The target was a LysR family transcriptional regulator from an unclassified Pseudomonas.

Target sequence: MSLSNLAALRFFNVAAQTQSFVKAAQLLNVTHGAVSRQVRLLEQSLGLELFERRNRAIFLNAAGHTLYQATAPLFEQLHRTIDQLKQHVQDGVRVVS

Starting antibody Fv, numbered sequentially along each chain: VH: DVQLQESGPSLVKPSQTLSLTCSVTGDSITRGYWSWIRKFPGNRLEYMGYVNYGGSTYYNPSLKSRISITRDTSKNQYYLDLNSVTTEDTATYYCANGLFNYWGQGTLVTVSA VL: DIVLTQSPATLSVTPGNSVSLSCRASQSDDDIVHWYQQKSHESPRLLIKATDTRDSGIPSRFSGSGSGTDFTLSINSVETEDFGMYFCQQSDDDPKTFGGGTKLEIK

All structures and binding outcomes described here were computed, and none was measured.

## Design 1

Light-chain H34, which lay against target R40 from CDR-L1, was changed to tyrosine (H34Y). Predicted binding was stronger than for the starting antibody, and this became the running best. Y34 only grazed target R40 and Q44, but R40 gained a salt bridge from light-chain D30 and a hydrogen bond from the light-chain S91 backbone. Light-chain D52 also settled against target R37. The benefit may therefore have come through the neighboring residues.

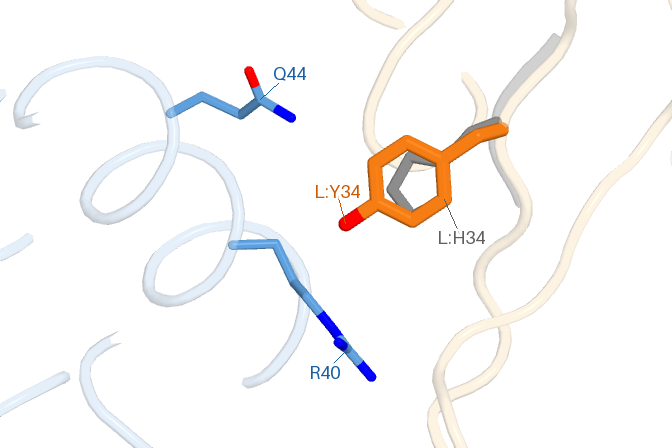
Light-chain H34Y is shown with target R40 and Q44, with the old side chain in gray, the new one in orange and target residues in blue. Throughout, dashed lines are the polar contacts of just the one model drawn; the text counts only contacts that most of the models share.

## Design 2

Heavy-chain Y33R and G98N were combined with light-chain D30E. Y33 had packed against target E49 and E52 and hydrogen-bonded to E52 and N61, while G98 had brushed E49. D30 had contacted target F21 and S36 and formed salt bridges with R40 and R53.

The combination was disfavored by the calculation. R33 formed salt bridges with target E49 and E52, N98 hydrogen-bonded to E49, and E30 kept both salt bridges. However, R33 sat near the like charge of target R54, and hydrogen bonds to target S36, N61 and A62 disappeared. These costs may have outweighed the new ion pairs.

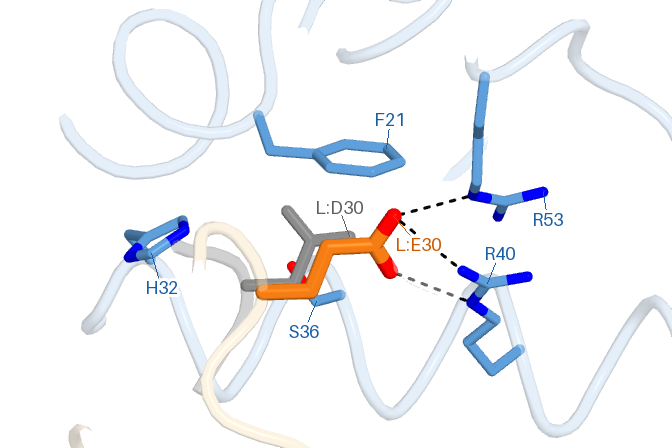
Light-chain D30E is shown with target F21, H32, S36, R40 and R53.

## Design 3

This design carried heavy-chain N52R with light-chain D31T and T53N. N52 had made marginal contact with target E52, D31 had no steady partner, and T53 had hydrogen-bonded to target R37 and rested on L41. Predicted binding was much weaker. The antibody could not be placed reliably on the target, so no contacts were available to suggest which change mattered.

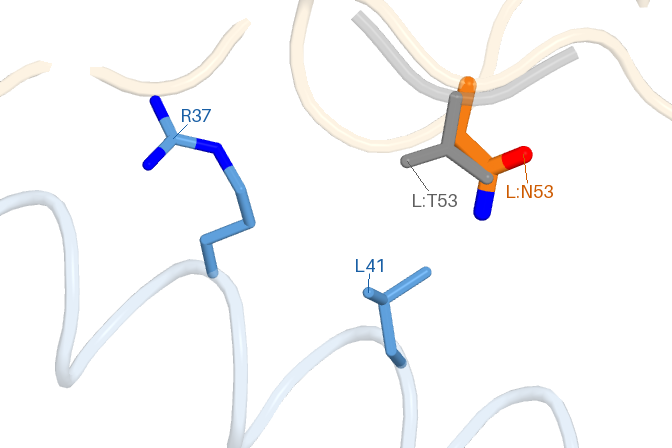
Light-chain T53N is shown with target R37 and L41.

## Design 4

Two light-chain aspartates were replaced, D29E and D94Q. The D29 backbone had hydrogen-bonded to target H32, and D94 had lightly touched target R53 and R54. The calculation favored the pair, which joined H34Y in the running best. E29 now lay against target R56, while Q94 only skimmed R53. Glutamate's extra length may have helped it reach the arginine, although neither change was tested alone.

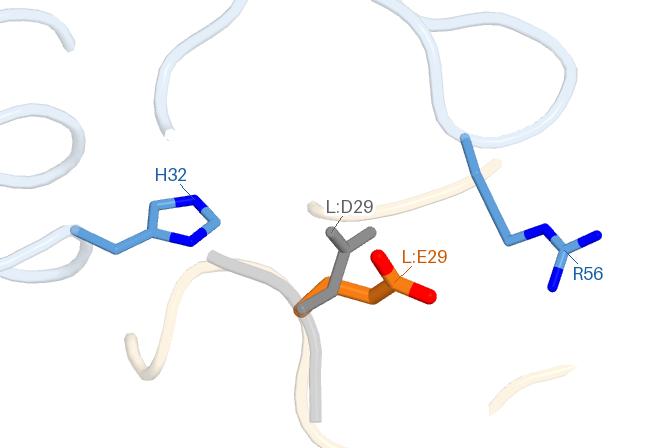
Light-chain D29E is shown with target H32 and R56.

## Design 5

Heavy-chain Y33F and Y50F each removed a hydroxyl group. Y33 had packed against target E49 and E52 and hydrogen-bonded to E52 and N61, whereas Y50 had scarcely reached target E52 and R54. The design was strongly disfavored by the calculation, and its binding orientation was uncertain. Phenylalanine cannot make the side-chain hydrogen bonds of Y33, which was a plausible cause, but Y50F may also have contributed.

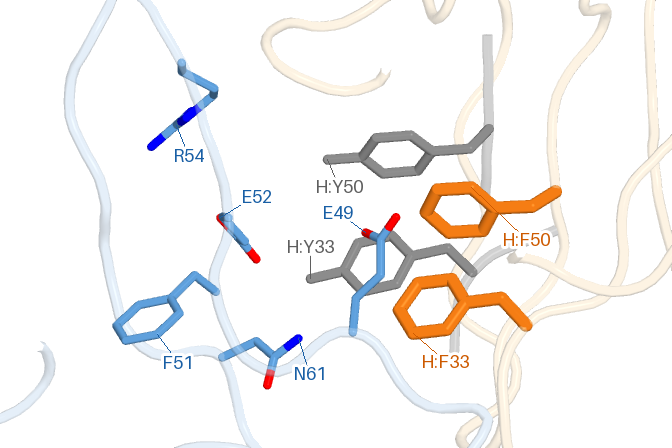
Heavy-chain Y33F and Y50F are shown with target E49, F51, E52, R54 and N61.

## Design 6

Light-chain K49A shortened a framework residue that had lain across target L41 and Q44. Predicted binding became weaker. A49 still touched Q44 but no longer reached L41. Heavy-chain L99 also lost its packing against Q44, and light-chain D30 lost bonds to target S36 and R40. The long lysine side chain probably served as a packing surface along this target helix.

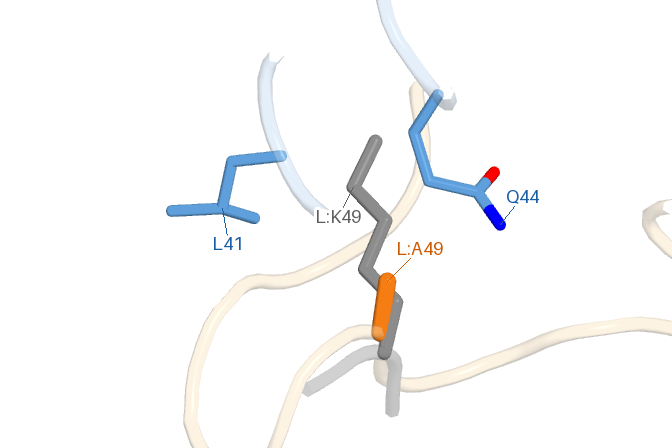
Light-chain K49A is shown with target L41 and Q44.

## Design 7

The light-chain changes Y34Q, D92Y and Q94D replaced residues with only faint target contacts: Y34 with R40 and Q44, D92 with R40 and R53, and Q94 with R53. Predicted binding was far weaker than for the running best.

Q34 and D94 remained peripheral, while Y92 packed against target H32 and made a backbone hydrogen bond to R53. Some other contacts were gained, but light-chain D30 lost its packing against target F21 and its hydrogen bonds to H32 and S36. This mixed picture did not explain so large a decline.

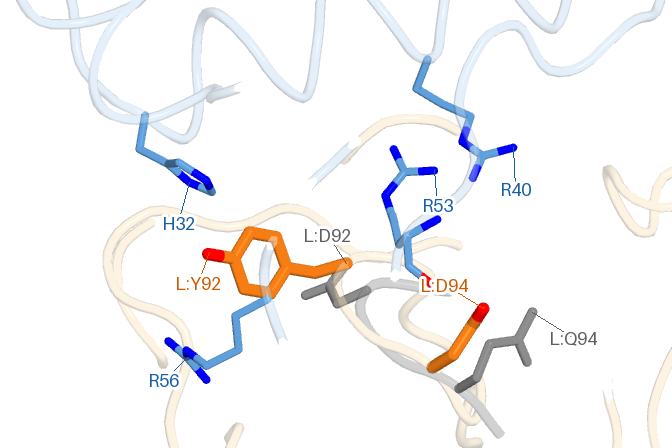
Light-chain D92Y and Q94D are shown with target H32, R40, R53 and R56.

## Design 8

Heavy-chain Y33R and Y53R were introduced with light-chain D93Y. Y33 had engaged target E49, E52 and N61. Y53 had packed against target N61 and A62 and hydrogen-bonded to the A62 backbone, and D93 had bonded to the backbone of target R56.

The calculation strongly disfavored this design and produced no dependable arrangement of the complex. Flexible, charged arginines may have been poor substitutes for two rings that both packed and hydrogen-bonded, though the effects of the three changes could not be separated.

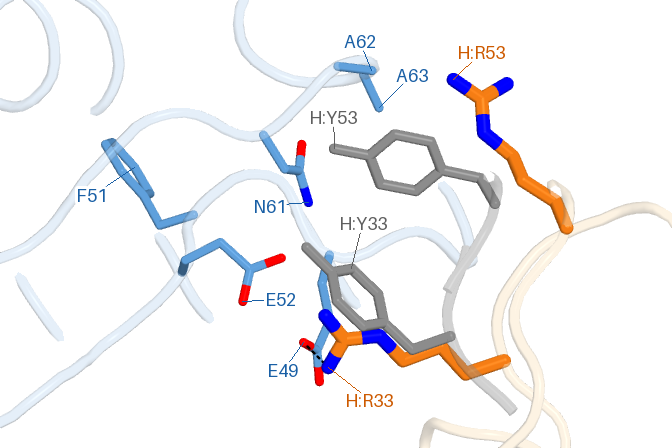
Heavy-chain Y33R and Y53R are shown with target E49, F51, E52, N61, A62 and A63.

## Design 9

Heavy-chain L99M was paired with light-chain D30Y. L99, in CDR-H3, had nestled among target E43, Q44, G47, L48 and E49. D30 had contacted target F21, H32 and S36 and formed salt bridges with R40 and R53. Much weaker binding was predicted, with no well-defined placement on the target. Losing leucine's branched shape or replacing a small acid with a bulky ring could each have been responsible.

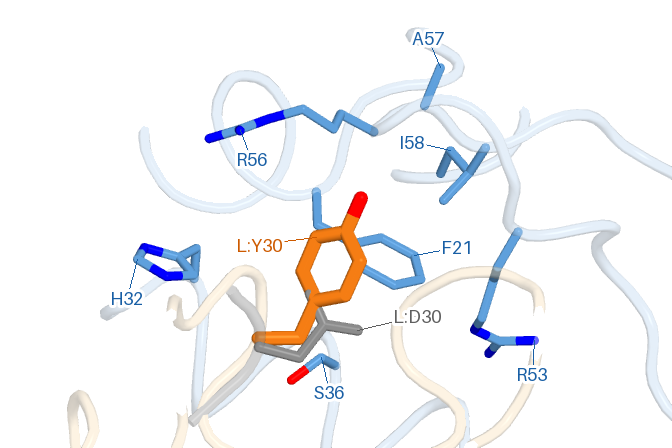
Light-chain D30Y is shown with target residues including F21, H32, S36, R53 and R56.

## Design 10

Light-chain E29D and Y34H restored two starting residues. E29 had rested on target R56, and Y34 had grazed target R40 and Q44. The reversal was heavily disfavored by the calculation, and the modelled complex was too uncertain to interpret. Since only light-chain D94Q now distinguished this antibody from the start, that change alone seemed unable to sustain the earlier gains.

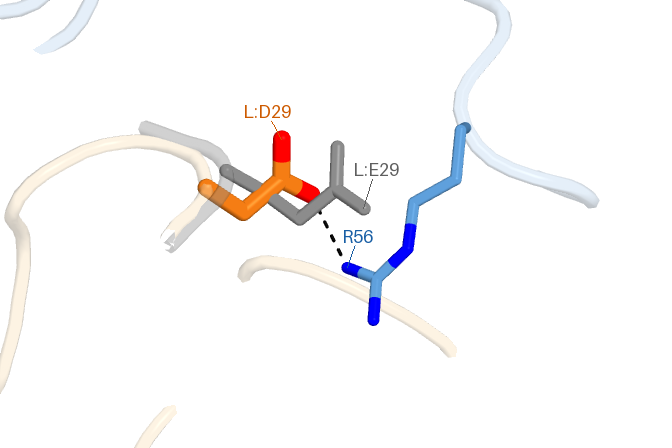
Light-chain E29D is shown with target R56.

## Design 11

Light-chain D92Y was tested alone, at a CDR-L3 position that had brushed target R40 and R53. Predicted binding was weaker. Y92 packed against R53 and made a backbone hydrogen bond to it, while light-chain D30 lost interactions with target F21, H32 and S36. A small acid may have suited this arginine-rich surface better than a neutral ring, even without close contact.

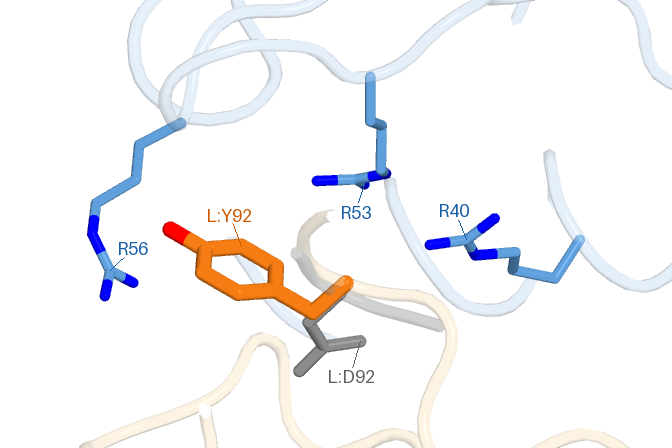
Light-chain D92Y is shown with target R40, R53 and R56.

## Design 12

Light-chain D52N removed the charge from a CDR-L2 residue that had formed a salt bridge with target R37. Predicted binding was essentially unchanged, and the running best kept D52. N52 hydrogen-bonded to the same arginine, suggesting that a polar partner of similar size was sufficient there.

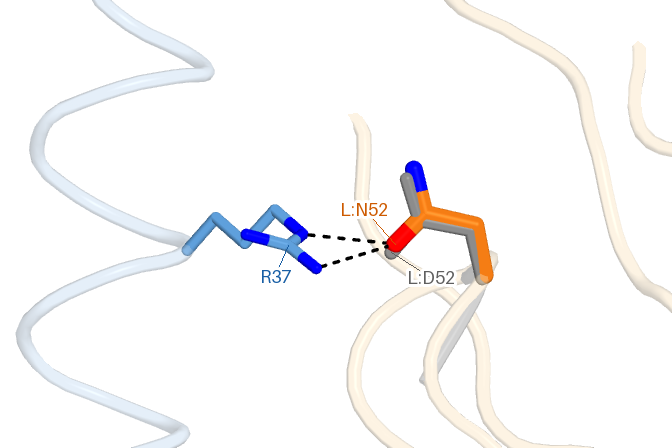
Light-chain D52N is shown with target R37.

## Design 13

Heavy-chain Y33M replaced the CDR-H1 tyrosine that had packed against target E49 and E52 and hydrogen-bonded to E52 and N61. This single change made predicted binding far weaker and left the docking unresolved. Methionine has neither a flat ring nor a hydroxyl, and the site probably depended on that combination, consistent with the designs carrying arginine or phenylalanine there.

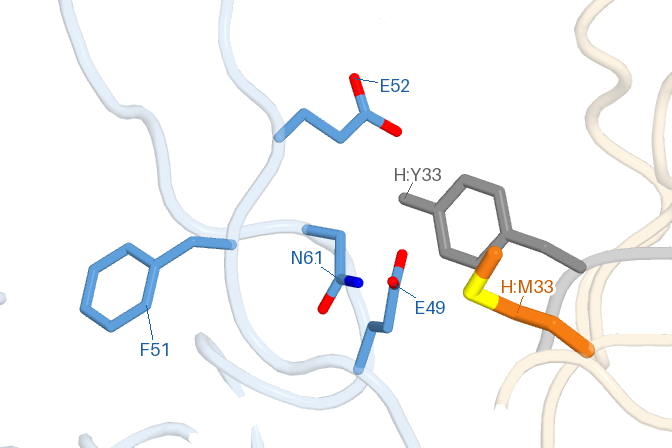
Heavy-chain Y33M is shown with target E49, F51, E52 and N61.

## Design 14

Light-chain K49, which spanned target L41 and Q44, was changed to histidine (K49H). The change was strongly disfavored by the calculation. Like alanine, histidine kept Q44 and lost L41. In addition, light-chain T53 lost its hydrogen bond to target R37, and light-chain D30 its salt bridge with target R53. The shorter, rigid ring may have both lacked lysine's reach and disturbed its surroundings.

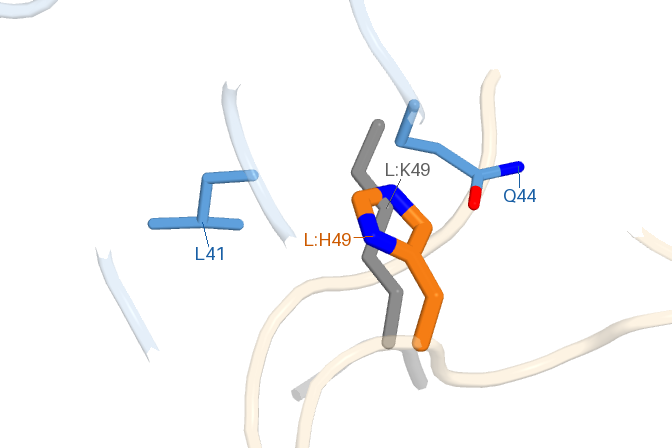
Light-chain K49H is shown with target L41 and Q44.

## Design 15

Light-chain Y34N and D93Y were made together. Y34 had lightly touched target R40 and Q44, and D93 had hydrogen-bonded to the backbone of target R56. The result was much weaker predicted binding. N34 just reached Q44, Y93 packed against R56 without the hydrogen bond, and light-chain D30 lost interactions with target F21, H32 and S36. Removing an acidic hydrogen-bond acceptor beside a basic loop was a possible cause, but D93Y was not isolated.

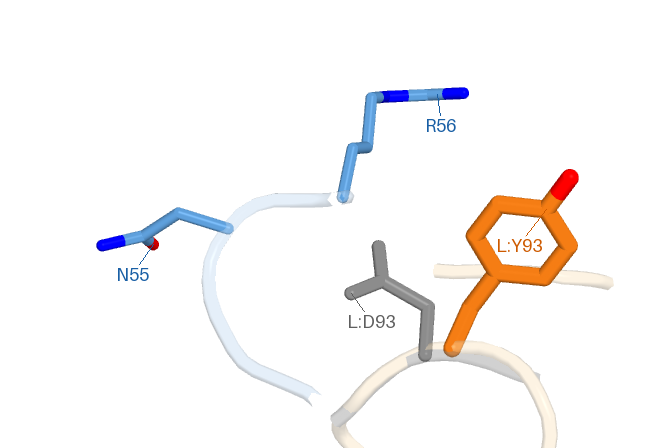
Light-chain D93Y is shown with target N55 and R56.

## Design 16

Light-chain Q27W, Y34Q and Q94D were combined. Q27 had no steady target contact, Y34 had grazed target R40 and Q44, and Q94 had skimmed target R53. The design was favored by the calculation and became the running best.

W27 and Q34 made only slight contact, with target R56 and R40 respectively. D94 packed against target R53, and their backbones hydrogen-bonded. New hydrogen bonds also linked the heavy-chain L99 backbone to target E49, and heavy-chain N101 to target Q44. These additions may have accounted for the gain.

Light-chain D30 gained a backbone bond to target H32 but lost the same interactions as in designs 7, 11 and 15, so those losses alone did not explain the earlier declines. Design 7 had shared Y34Q and Q94D, suggesting that the difference lay in adding W27, keeping light-chain D92, or both.

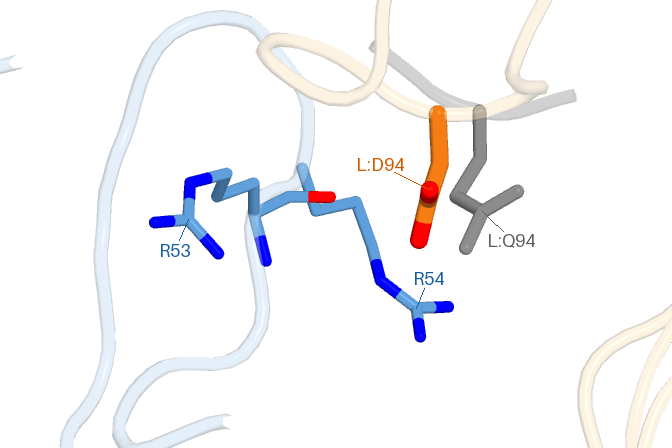
Light-chain Q94D is shown with target R53 and R54.

## Overall best design

Design 16 was the overall best, with much stronger predicted binding than the starting antibody and a confidently modelled interface. Its net changes were light-chain Q27W, D29E and H34Q, as position 94 had returned to aspartate.

Final sequence: VH: DVQLQESGPSLVKPSQTLSLTCSVTGDSITRGYWSWIRKFPGNRLEYMGYVNYGGSTYYNPSLKSRISITRDTSKNQYYLDLNSVTTEDTATYYCANGLFNYWGQGTLVTVSA VL: DIVLTQSPATLSVTPGNSVSLSCRASWSEDDIVQWYQQKSHESPRLLIKATDTRDSGIPSRFSGSGSGTDFTLSINSVETEDFGMYFCQQSDDDPKTFGGGTKLEIK

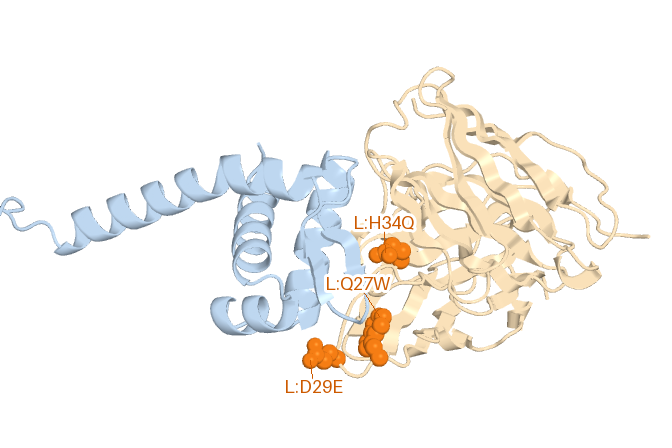
The whole final complex is shown with the target in pale blue, the antibody in pale orange and the side chains that differ from the start as orange spheres.

## What the predictions favored

The clearest preferences were for tyrosine at heavy-chain 33, offering a ring and a hydroxyl to target E49, E52 and N61, and for lysine at light-chain 49, long enough to span target L41 and Q44. The best model also retained heavy-chain Y53 against target N61 and A62, and heavy-chain L99 against the stretch from target E43 to E49, although both were varied only alongside other changes. Light-chain I32 and A50 supplied compact nonpolar packing around target R37 and R40 and were never varied.

Facing the target's arginines, the predictions generally favored an acidic or polar light-chain surface. Aspartate was preferred to tyrosine at 92, and either aspartate or asparagine served at 52. Support for acids at 29, 30, 93 and 94, threonine at 53 and tryptophan at 27 came only from combined changes. At 34, tyrosine was favored over histidine, and glutamine was compatible with the best design.

The predictions argued against replacing heavy-chain Y33, shortening light-chain K49, or putting tyrosine at light-chain 92 and, less certainly, at 30 or 93. New salt bridges or packing did not ensure stronger predicted binding when existing interactions were given up for them.